A loop leucine, flanked by a glycine and a pair of glutamines, is the landmark of this site on a DUF2188 domain-containing protein from Cellulomonadaceae. The binder is an antibody Fv. Every structure and binding outcome described here is computed rather than measured.

Target: MEVLGREEATMVQVHTIHDGGQWRNRVDGLQQGTAYDDRSCAVAAGRLIVSELGGTFYGHDVDGHVVESWASSARPRRETVTARYTA

Starting design: VH: QVQLVQSGAEVKKPGSSVKVSCKASGGTFRRYYISWVRQAPGQGLEWMGGIIPVFDDANYAQKFQGRVTITADESTSTAYMELSSLRSEDTAVYYCARVDARDDYQLVVDVWGQGTMVTVSS VL: QSVLTQPPSVSGAPGQRVTISCTGGNSNIGAGSPIHWYQQLPGAAPKLLIYGRSNRPSGVPDRFSGSQSGTSASLAITGLQADDEADYYCQSADSSTNILFFGGGTQLTVL

A model of the two together, with the target as the first chain:
């Protein structure tokens, strides 16, 4: 499945980090462009990503230490959704 | 097998725009970083920008800022690159590229599209 | 201006060993950023050859190897074959901005 010979990840890892005086979320290594002045807003956004995709959230402090974590299961796929919207 | 299939070759006049599509099949699209890289005839690879489809989070190389727009449609697993105000120097093959960003490898292209030739001529 | 500098061309005879250098600076290679390598055969799209400094994807022969030290990275090709005639690119990235940087490319000729 993966070109690099690794299993394709089904679970996401989200880190809320302090970067350049602001807070951002990094999802599977990709830093998002949205920056937050308030850590709690970044944390809320990061946990929302984990709740949607399934995985683990790690919240960092200003010094980079992980100070909180949270895990969630992936939202179940809906097998019949496309049939409902066919016109 | 993951594939990126791009739209066909285009011939354009100066001052116009081009929009190239890149459809992913056989693998995950929405959580990857989809980049666009062009190559003028006889020249090297030039990164133009990229998007994280699930977040609609695009960024652009400074050289192309203001002329390039990168978008994605998760429902069809398709990314798009639109380049405006075309000039003859924009004649190139345009590639889409799927980027794996896991910590150990720090943004590596694991799949390339076949390329789309865009020719800009009077 | 390329952040990563490669020789424009290298050549070798069949069976020989060649190396292709990729020189960066203290802020990328010198700071430990991993270098990836791509092979582009004539008329084809690039293909991942080496990733994360020295790892080979499935299907890449072990006569291709990568290394990285100081401000430079190197791709080595042993047992050179005519089918190795291609352009080779090194690539790094800035993970804080998601910007990719490609070297200028090296044309390998097999004589």
């Amino acid at each position: 499945m993966e070109v690099l010979g690794r299993e394709e990840a089904t679970m996401v890892q989200v880190h809320t980090i302090h970067d350049g005086g602001q807070w951002r979320n990094r999802v599977d290594g990709l830093q998002q462009g949205t920056a937050y002045d308030d850590r709690s807003c970044a944390v809320a956004a990061g946990r929302l990503i984990v709740s949607e995709l399934g995985g683990t959230f790690y919240g960092h402090d200003v010094d980079g230490h992980v100070v909180e974590s949270w895990a969630s299961s992936a939202r179940p796929r809906r097998e019949t959704v496309t049939a409902r919207y066919t016109a | 097998q993951v594939q990126l299939v791009q739209s066909g070759a285009e011939v354009k006049k100066p001052g116009s725009s081009v929009k190239v599509s890149c459809k992913a099949s056989g693998g995950t699209f929405r959580r990857y970083y989809i980049s666009w890289v062009r190559q003028a005839p006889g020249q090297g690879l030039e990164w133009m920008g990229g998007i994280i489809p699930v977040f609609d989070d695009a960024n652009y190389a400074q050289k192309f800022q203001g002329r390039v727009t990168i978008t994605a449609d998760e429902s069809t697993s398709t990314a798009y690159m639109e380049l405006s105000s075309l000039r003859s120097e924009d004649t190139a093959v345009y590639y889409c590229a799927r980027v794996d960003a896991r910590d150990d490898y720090q943004l590596v292209v694991d799949v390339w599209g076949q390329g789309t030739m865009v020719t800009v001529s009077s | 201006q390329s952040v990563l500098t490669q020789p424009p061309s290298v050549s070798g005879a069949p069976g020989q060993r060649v190396t292709i250098s990729c020189t960066g600076g203290n802020s990328n290679i010198g700071a430990g950023s991993p270098i990836h390598w791509y092979q582009q055969l004539p008329g084809a799209a690039p293909k991942l050859l080496i990733y994360g400094r020295s790892n080979r994807p499935s299907g890449v022969p072990d006569r291709f190897s990568g290394s990285q030290s100081g401000t430079s990275a190197s791709l080595a090709i042993t047992g050179l074959q005519a089918d190795d005639e291609a352009d080779y690119y090194c690539q790094s990235a800035d993970s804080s901005t998601n910007i990719l940087f490609f070297g200028g490319g090296t044309q390998l000729t097999v004589l």

Binder residues carry the prefix H: (heavy) or L: (light), and target residues carry none. Numbering is sequential along each chain. Each variant is built on the working design, the best so far, and compared with it.

## Variant 1: both CDR3 loops

Problem: H:Tyr105 grazes Arg6, and L:Ser96 makes a backbone hydrogen bond to Gln31. What does H:p.Tyr105Met + L:p.Ser96Ala do?

Solution: Predicted binding is essentially unchanged, and neither mutation is kept. Methionine packs against Arg6, and alanine preserves the hydrogen bond, which needs no serine hydroxyl.

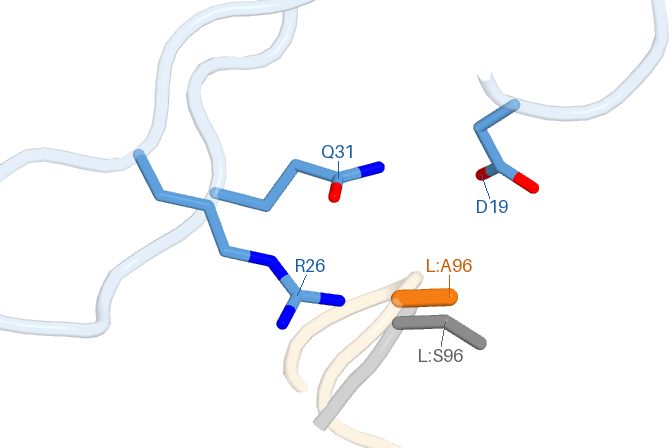
L:p.Ser96Ala beside Asp19, Arg26 and Gln31, with the old side chain gray, the new one orange and target residues blue. Dashes in these pictures mark polar contacts in a single prediction; the text goes by what most predictions agree on, which may be fewer bonds.

## Variant 2: an acid in CDR-H3

Problem: H:Gln106 has no steady contact with the target. Does H:p.Gln106Asp matter?

Solution: Predicted affinity holds level, so glutamine stays. Aspartate finds no partner either. The pose shifts, with H:Arg31 trading the backbone of Ala9 for that of Thr10.

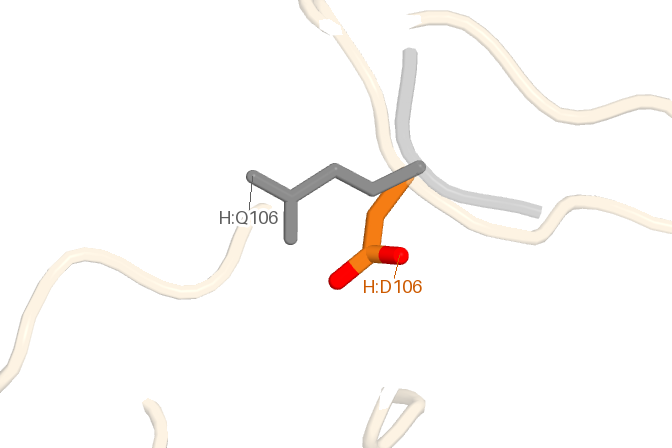
H:p.Gln106Asp, with no target residue near enough to draw.

## Variant 3: charge reversal in CDR-H2

Problem: H:Asp57 hydrogen-bonds to the Gly33 backbone. How does H:p.Asp57Arg fare?

Solution: Predicted binding is weaker, and the mutation is dropped. No reliable pose emerges. A carboxylate can accept a hydrogen bond from a backbone NH and arginine cannot, which may explain the loss.

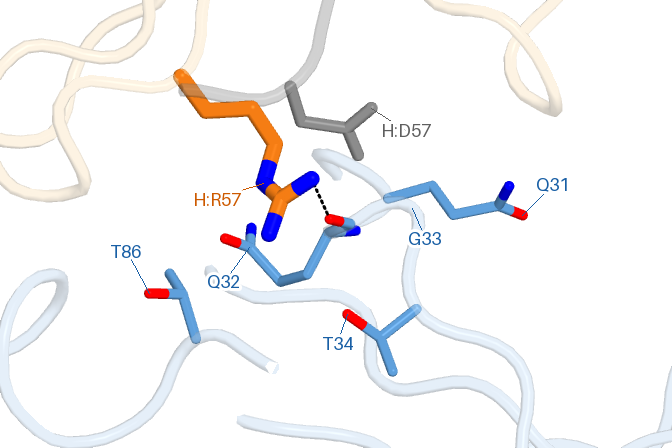
H:p.Asp57Arg near Gln31, Gln32, Gly33 and Thr34.

## Variant 4: a hydroxyl in CDR-H2

Problem: H:Phe55 rests against Val27, Gln32 and the helix residue Ile49. What follows from H:p.Phe55Tyr?

Solution: Predicted affinity decreases, so phenylalanine remains. The complex cannot be modelled with confidence, but a hydroxyl may be awkward to fit against this largely nonpolar patch.

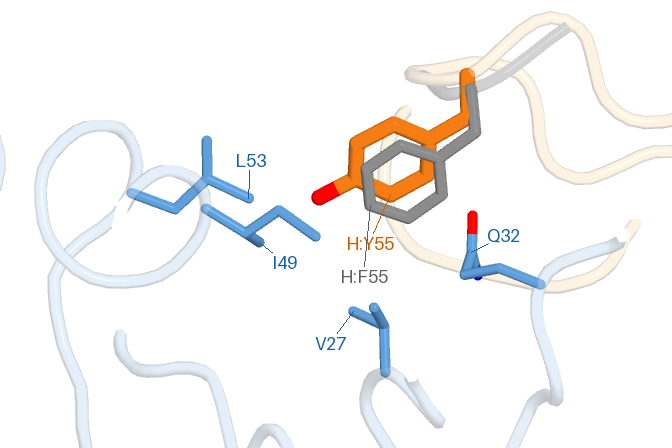
H:p.Phe55Tyr with Val27, Gln32, Ile49 and Leu53.

## Variant 5: a smaller CDR-H1 residue

Problem: H:Tyr33 lies against Leu30, the landmark leucine. What is the effect of H:p.Tyr33Thr?

Solution: The modelled interaction gets weaker, and tyrosine is retained. The binder's placement becomes uncertain. Threonine is plausibly too short to cover the leucine as the ring does.

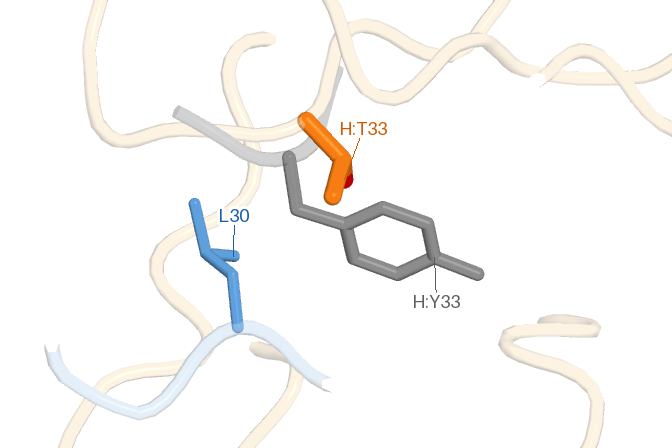
H:p.Tyr33Thr next to Leu30.

## Variant 6: two hydroxyls removed

Problem: H:Tyr33 touches Leu30, while the L:Ser96 backbone bonds to Gln31. What happens with H:p.Tyr33Phe + L:p.Ser96Leu?

Solution: Predicted binding is reduced, and both are discarded. With no trustworthy pose, the cause stays open: the tyrosine hydroxyl may matter, or leucine may crowd a spot that earlier accommodated alanine.

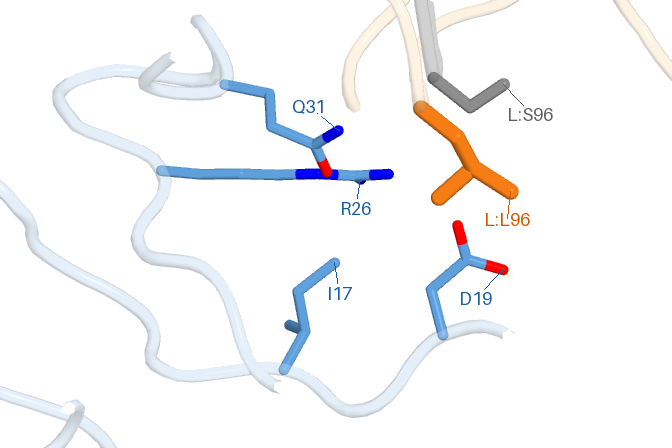
L:p.Ser96Leu with Ile17, Asp19, Arg26 and Gln31.

## Variant 7: a hydroxyl in CDR-H3

Problem: H:Ala101 sits against Gly29 and Leu30. What does H:p.Ala101Ser change?

Solution: Predicted binding is stronger, and this becomes the working design. Serine still touches Leu30 and adds a hydrogen bond to the Asp28 backbone, so a small polar group seems to suit this loop.

The pose also shifts, which may contribute. H:Arg30 forms a salt bridge with Glu52, H:Val54 meets Ile49 and H:Phe55 reaches Asn25, while L:Ser96 loses its bond to Gln31.

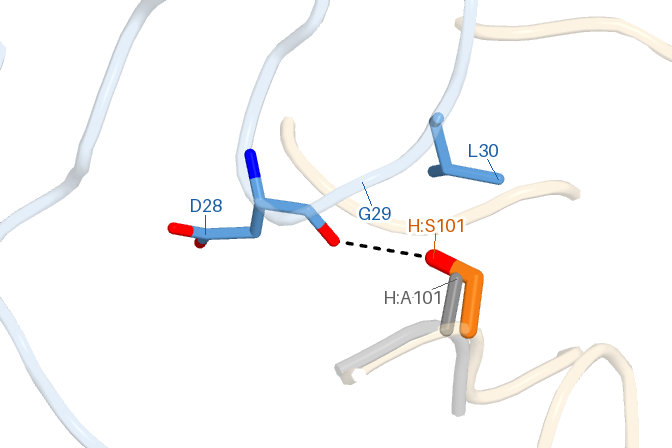
H:p.Ala101Ser beside Asp28, Gly29 and Leu30.

## Variant 8: CDR-H2 and CDR-H3 together

Problem: H:Asp57 bonds to the Gly33 backbone, and H:Leu107 only brushes Leu30. How does H:p.Asp57Glu + H:p.Leu107His compare?

Solution: Predicted affinity increases greatly, and both mutations are carried forward. Glutamate hydrogen-bonds to the backbones of Gly33 and Thr34 and to the Thr34 side chain, while histidine packs against Leu30. The longer acid probably reaches more hydrogen-bond donors, but the credit cannot be divided between the mutations.

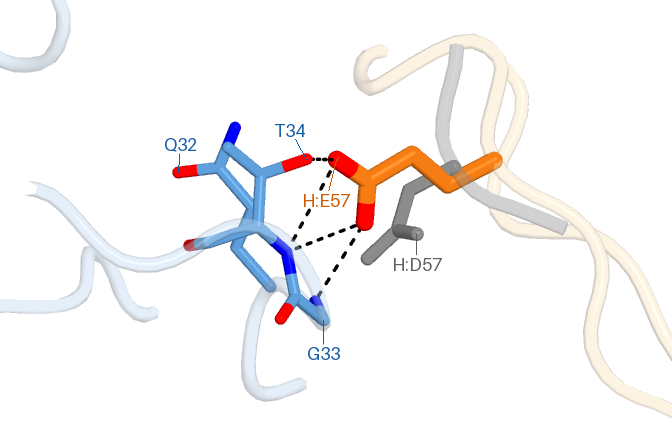
H:p.Asp57Glu with Gln32, Gly33 and Thr34.

## Variant 9: a nonpolar residue in CDR-H3

Problem: H:Arg102 leans on Asp28 but lies close to the similarly charged Arg6. What comes of H:p.Arg102Leu?

Solution: Predicted binding is much weaker, so arginine stays. Leucine still touches Asp28, but H:Thr28 loses its hydrogen bond to Glu8 and H:Val54 leaves Ile49. A purely nonpolar side chain probably fits poorly among these charged neighbors, even though it removes the repulsion.

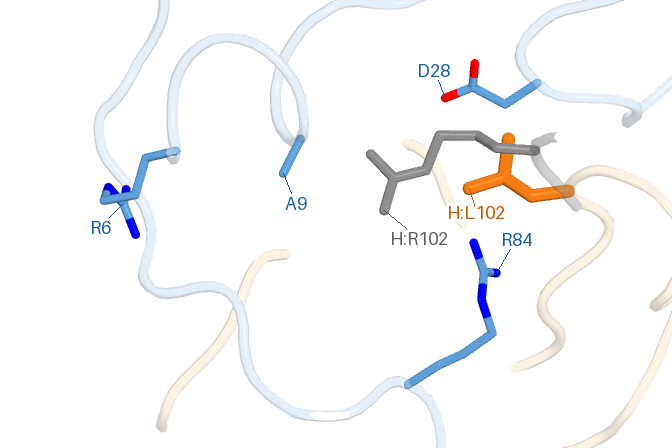
H:p.Arg102Leu with Arg6, Ala9, Asp28 and Arg84.

## Variant 10: the CDR2 loops

Problem: H:Phe55 now contacts Asn25, Val27, Gln32 and Ile49, whereas L:Arg56 has no stable partner. What does H:p.Phe55Tyr + L:p.Arg56Asn do?

Solution: The modelled interaction gets far weaker, and neither is adopted. Tyrosine keeps only Val27, and asparagine makes no steady contact. H:Val54 loses its packing and H:Arg30 its salt bridge to Glu52. Tyrosine is the likelier cause, since it also lowered predicted binding alone.

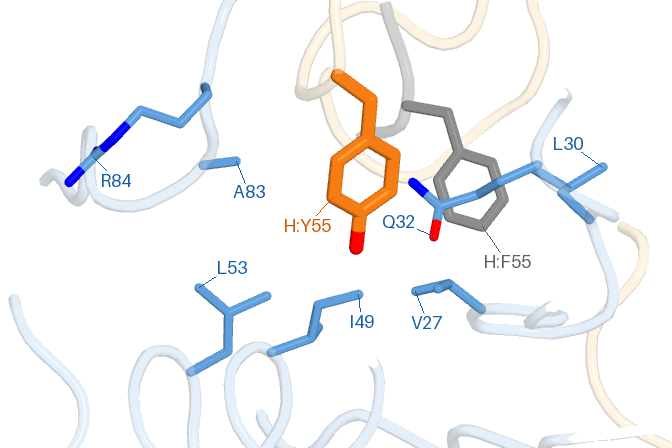
H:p.Phe55Tyr with neighbors including Val27, Leu30, Gln32 and Ile49.

## Variant 11: a CDR-L2 proline

Problem: L:Pro57 makes no lasting target contact. Does L:p.Pro57Ser make a difference?

Solution: Predicted binding is about the same, and proline remains. Serine does not engage the target either. H:Asp110 and L:Leu48 lose touch with Leu4, suggesting that this packing contributes little.

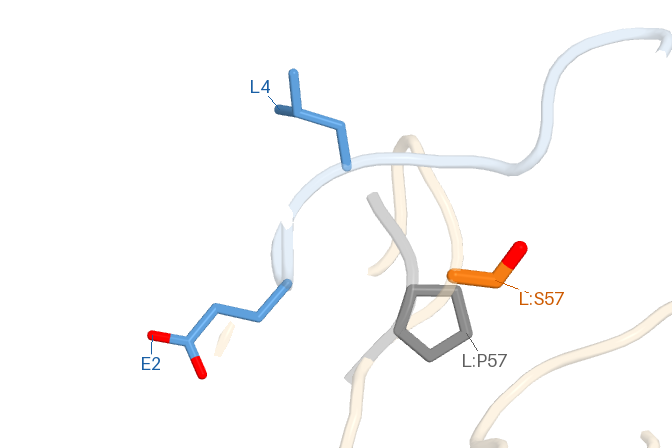
L:p.Pro57Ser near Glu2 and Leu4.

## Variant 12: a larger ring

Problem: H:Phe55 spans Asn25, Val27, Gln32 and Ile49. How does H:p.Phe55Trp perform?

Solution: Predicted affinity decreases sharply, and the variant is set aside. Tryptophan keeps those partners except Asn25, but H:Val54 comes off Val27 and Ile49, and H:Arg30 parts from Glu52. The bulkier ring seems to displace its neighbors.

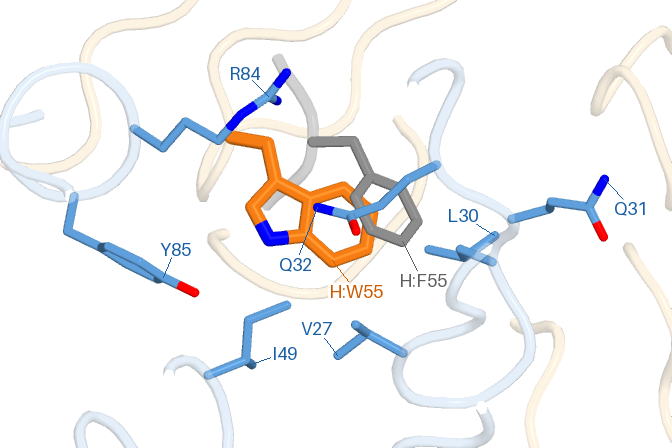
H:p.Phe55Trp with neighbors including Val27, Gln32 and Ile49.

## Variant 13: a CDR-H2 proline

Problem: H:Pro53 has no consistent contact with the target. What results from H:p.Pro53Leu?

Solution: Predicted binding is greatly improved, making this the working design. Leucine has no steady target contact either. H:Phe55 gains Gln31, while H:His107 leaves Leu30, H:Asp110 leaves Leu4 and H:Thr28 loses its bond to Glu8. These contacts do not explain the gain; replacing proline may let CDR-H2 settle more favorably.

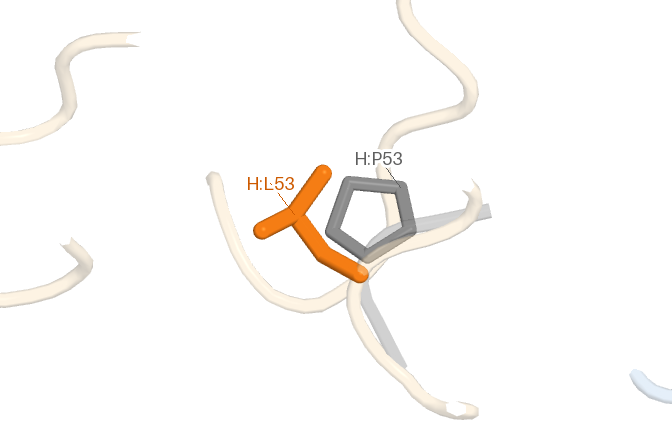
H:p.Pro53Leu, with no target residue within drawing range.

## Variant 14: a short polar residue

Problem: H:Arg102 now packs against Arg6, despite their shared charge, and against Asp28, with which it shares a backbone hydrogen bond. What about H:p.Arg102Thr?

Solution: Predicted affinity hardly moves, so arginine is kept. In a shifted pose, threonine touches Asp28 and hydrogen-bonds to Arg6. Set beside the leucine result on an earlier working design, this suggests that polarity matters more here than positive charge.

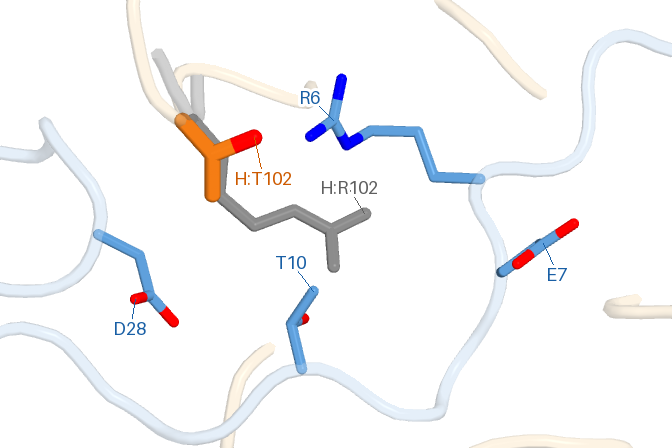
H:p.Arg102Thr with Arg6, Glu7, Thr10 and Asp28.

## Variant 15: two charged substitutions

Problem: H:Phe55 covers Asn25, Val27, Gln31 and Gln32, while H:Asp110 now lacks a steady partner. What does H:p.Phe55Arg + H:p.Asp110Glu bring?

Solution: Predicted binding is far weaker, and both are dropped. Arginine touches only Ile49, and glutamate reaches Val3 and Leu4. H:Ile52 leaves Leu30, and hydrogen bonds from H:Glu57 and H:Ser101 to the Thr34 and Gly29 backbones disappear. Losing the ring probably loosens the hold on this loop, though neither mutation is tested alone.

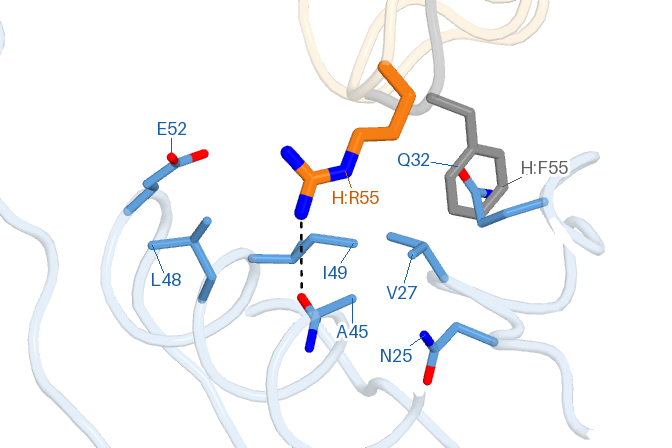
H:p.Phe55Arg with neighbors including Asn25, Val27, Gln32, Ile49 and Glu52.

## Variant 16: an amide in CDR-H1

Problem: H:Thr28 no longer holds any target residue steadily. Does H:p.Thr28Asn alter anything?

Solution: The modelled interaction stays much as it is, and threonine remains. Asparagine only skims Leu53. The salt bridge from H:Glu74 to Arg77 goes, but so does the repulsion between H:Arg30 and Arg77, and these may offset each other.

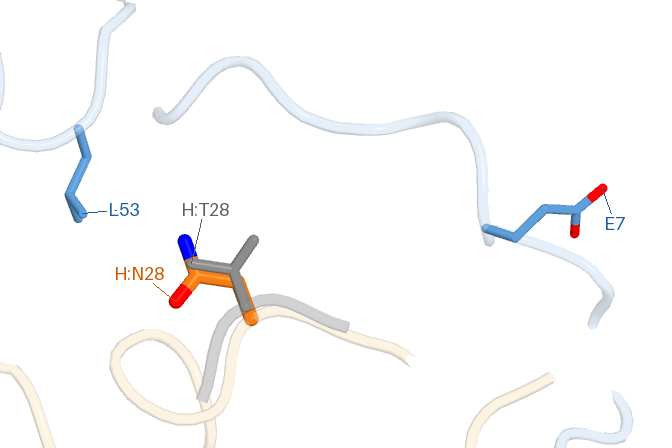
H:p.Thr28Asn near Glu7 and Leu53.

## Variant 17: a ring in CDR-L3

Problem: L:Ser95 makes glancing contact with Gln31. How does L:p.Ser95His fare?

Solution: Predicted binding is effectively unchanged, so serine stays. Histidine touches Gln31 just as faintly, and its extra bulk apparently goes unused.

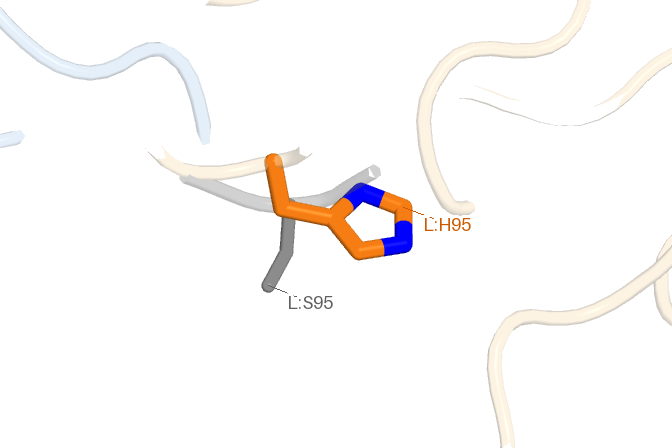
L:p.Ser95His, with no target residue close enough to show.

## Variant 18: acid to amide

Problem: H:Asp110 has no regular partner on the target. What is the effect of H:p.Asp110Asn?

Solution: Predicted affinity is similar, and the mutation is not kept. Asparagine packs against Leu4 and L:Tyr51 meets Val3, again suggesting that contacts with the N-terminal tail add little.

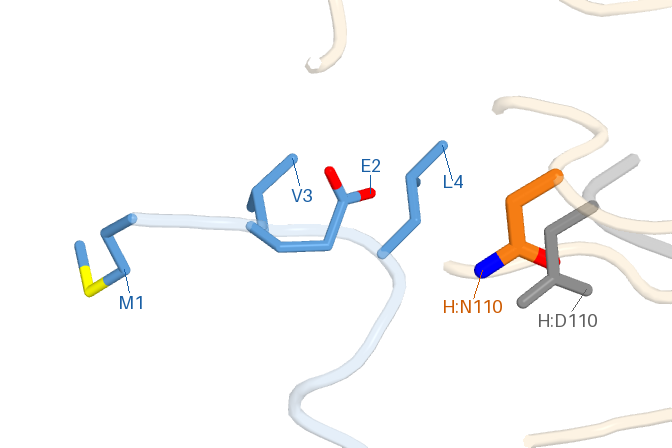
H:p.Asp110Asn beside Met1, Glu2, Val3 and Leu4.

## What this target wants

The best design overall is variant 13, carrying H:p.Pro53Leu + H:p.Asp57Glu + H:p.Ala101Ser + H:p.Leu107His. Its interface is confidently modelled, and its predicted binding is much stronger than that of the starting design.

Final design: VH: QVQLVQSGAEVKKPGSSVKVSCKASGGTFRRYYISWVRQAPGQGLEWMGGIILVFDEANYAQKFQGRVTITADESTSTAYMELSSLRSEDTAVYYCARVDSRDDYQHVVDVWGQGTMVTVSS VL: QSVLTQPPSVSGAPGQRVTISCTGGNSNIGAGSPIHWYQQLPGAAPKLLIYGRSNRPSGVPDRFSGSQSGTSASLAITGLQADDEADYYCQSADSSTNILFFGGGTQLTVL

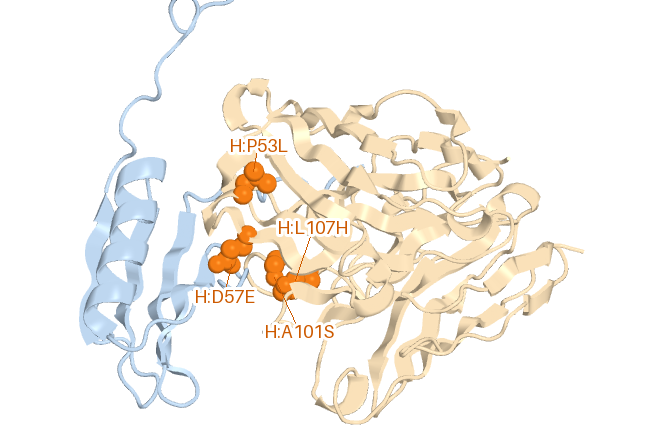
The whole final complex, with the target pale blue, the binder pale orange and side chains that differ from the start as orange spheres.

The predictions favor a close fit along the target from Val27 to Thr34. Leu30 takes nonpolar and aromatic packing from H:Ile52 and H:Tyr33. H:Val54 covers Val27 and Ile49, beside H:Phe55, whose plain ring outperforms every replacement tried. The loop backbone suits a small hydroxyl-bearing residue, H:Ser101, finally bonded to Gly29, and a long acid, H:Glu57, at Gly33 and Thr34. The acid's gain is seen only together with H:His107. H:Leu53 is favored over proline, apparently indirectly.

Complementary charges surround this core in the model: H:Arg31 pairs with Asp28, H:Arg30 with Glu52, H:Glu74 with Arg77, and H:Asp100 and H:Asp103 with Arg6. Their individual worth is untested. H:102 appears to need a polar side chain, with arginine and threonine both serving.

The predictions disfavor larger or more polar residues at H:55, arginine at H:57, threonine at H:33 and leucine at H:102. They offer little reward for the light-chain changes tried or for extra packing on the target's N-terminal tail.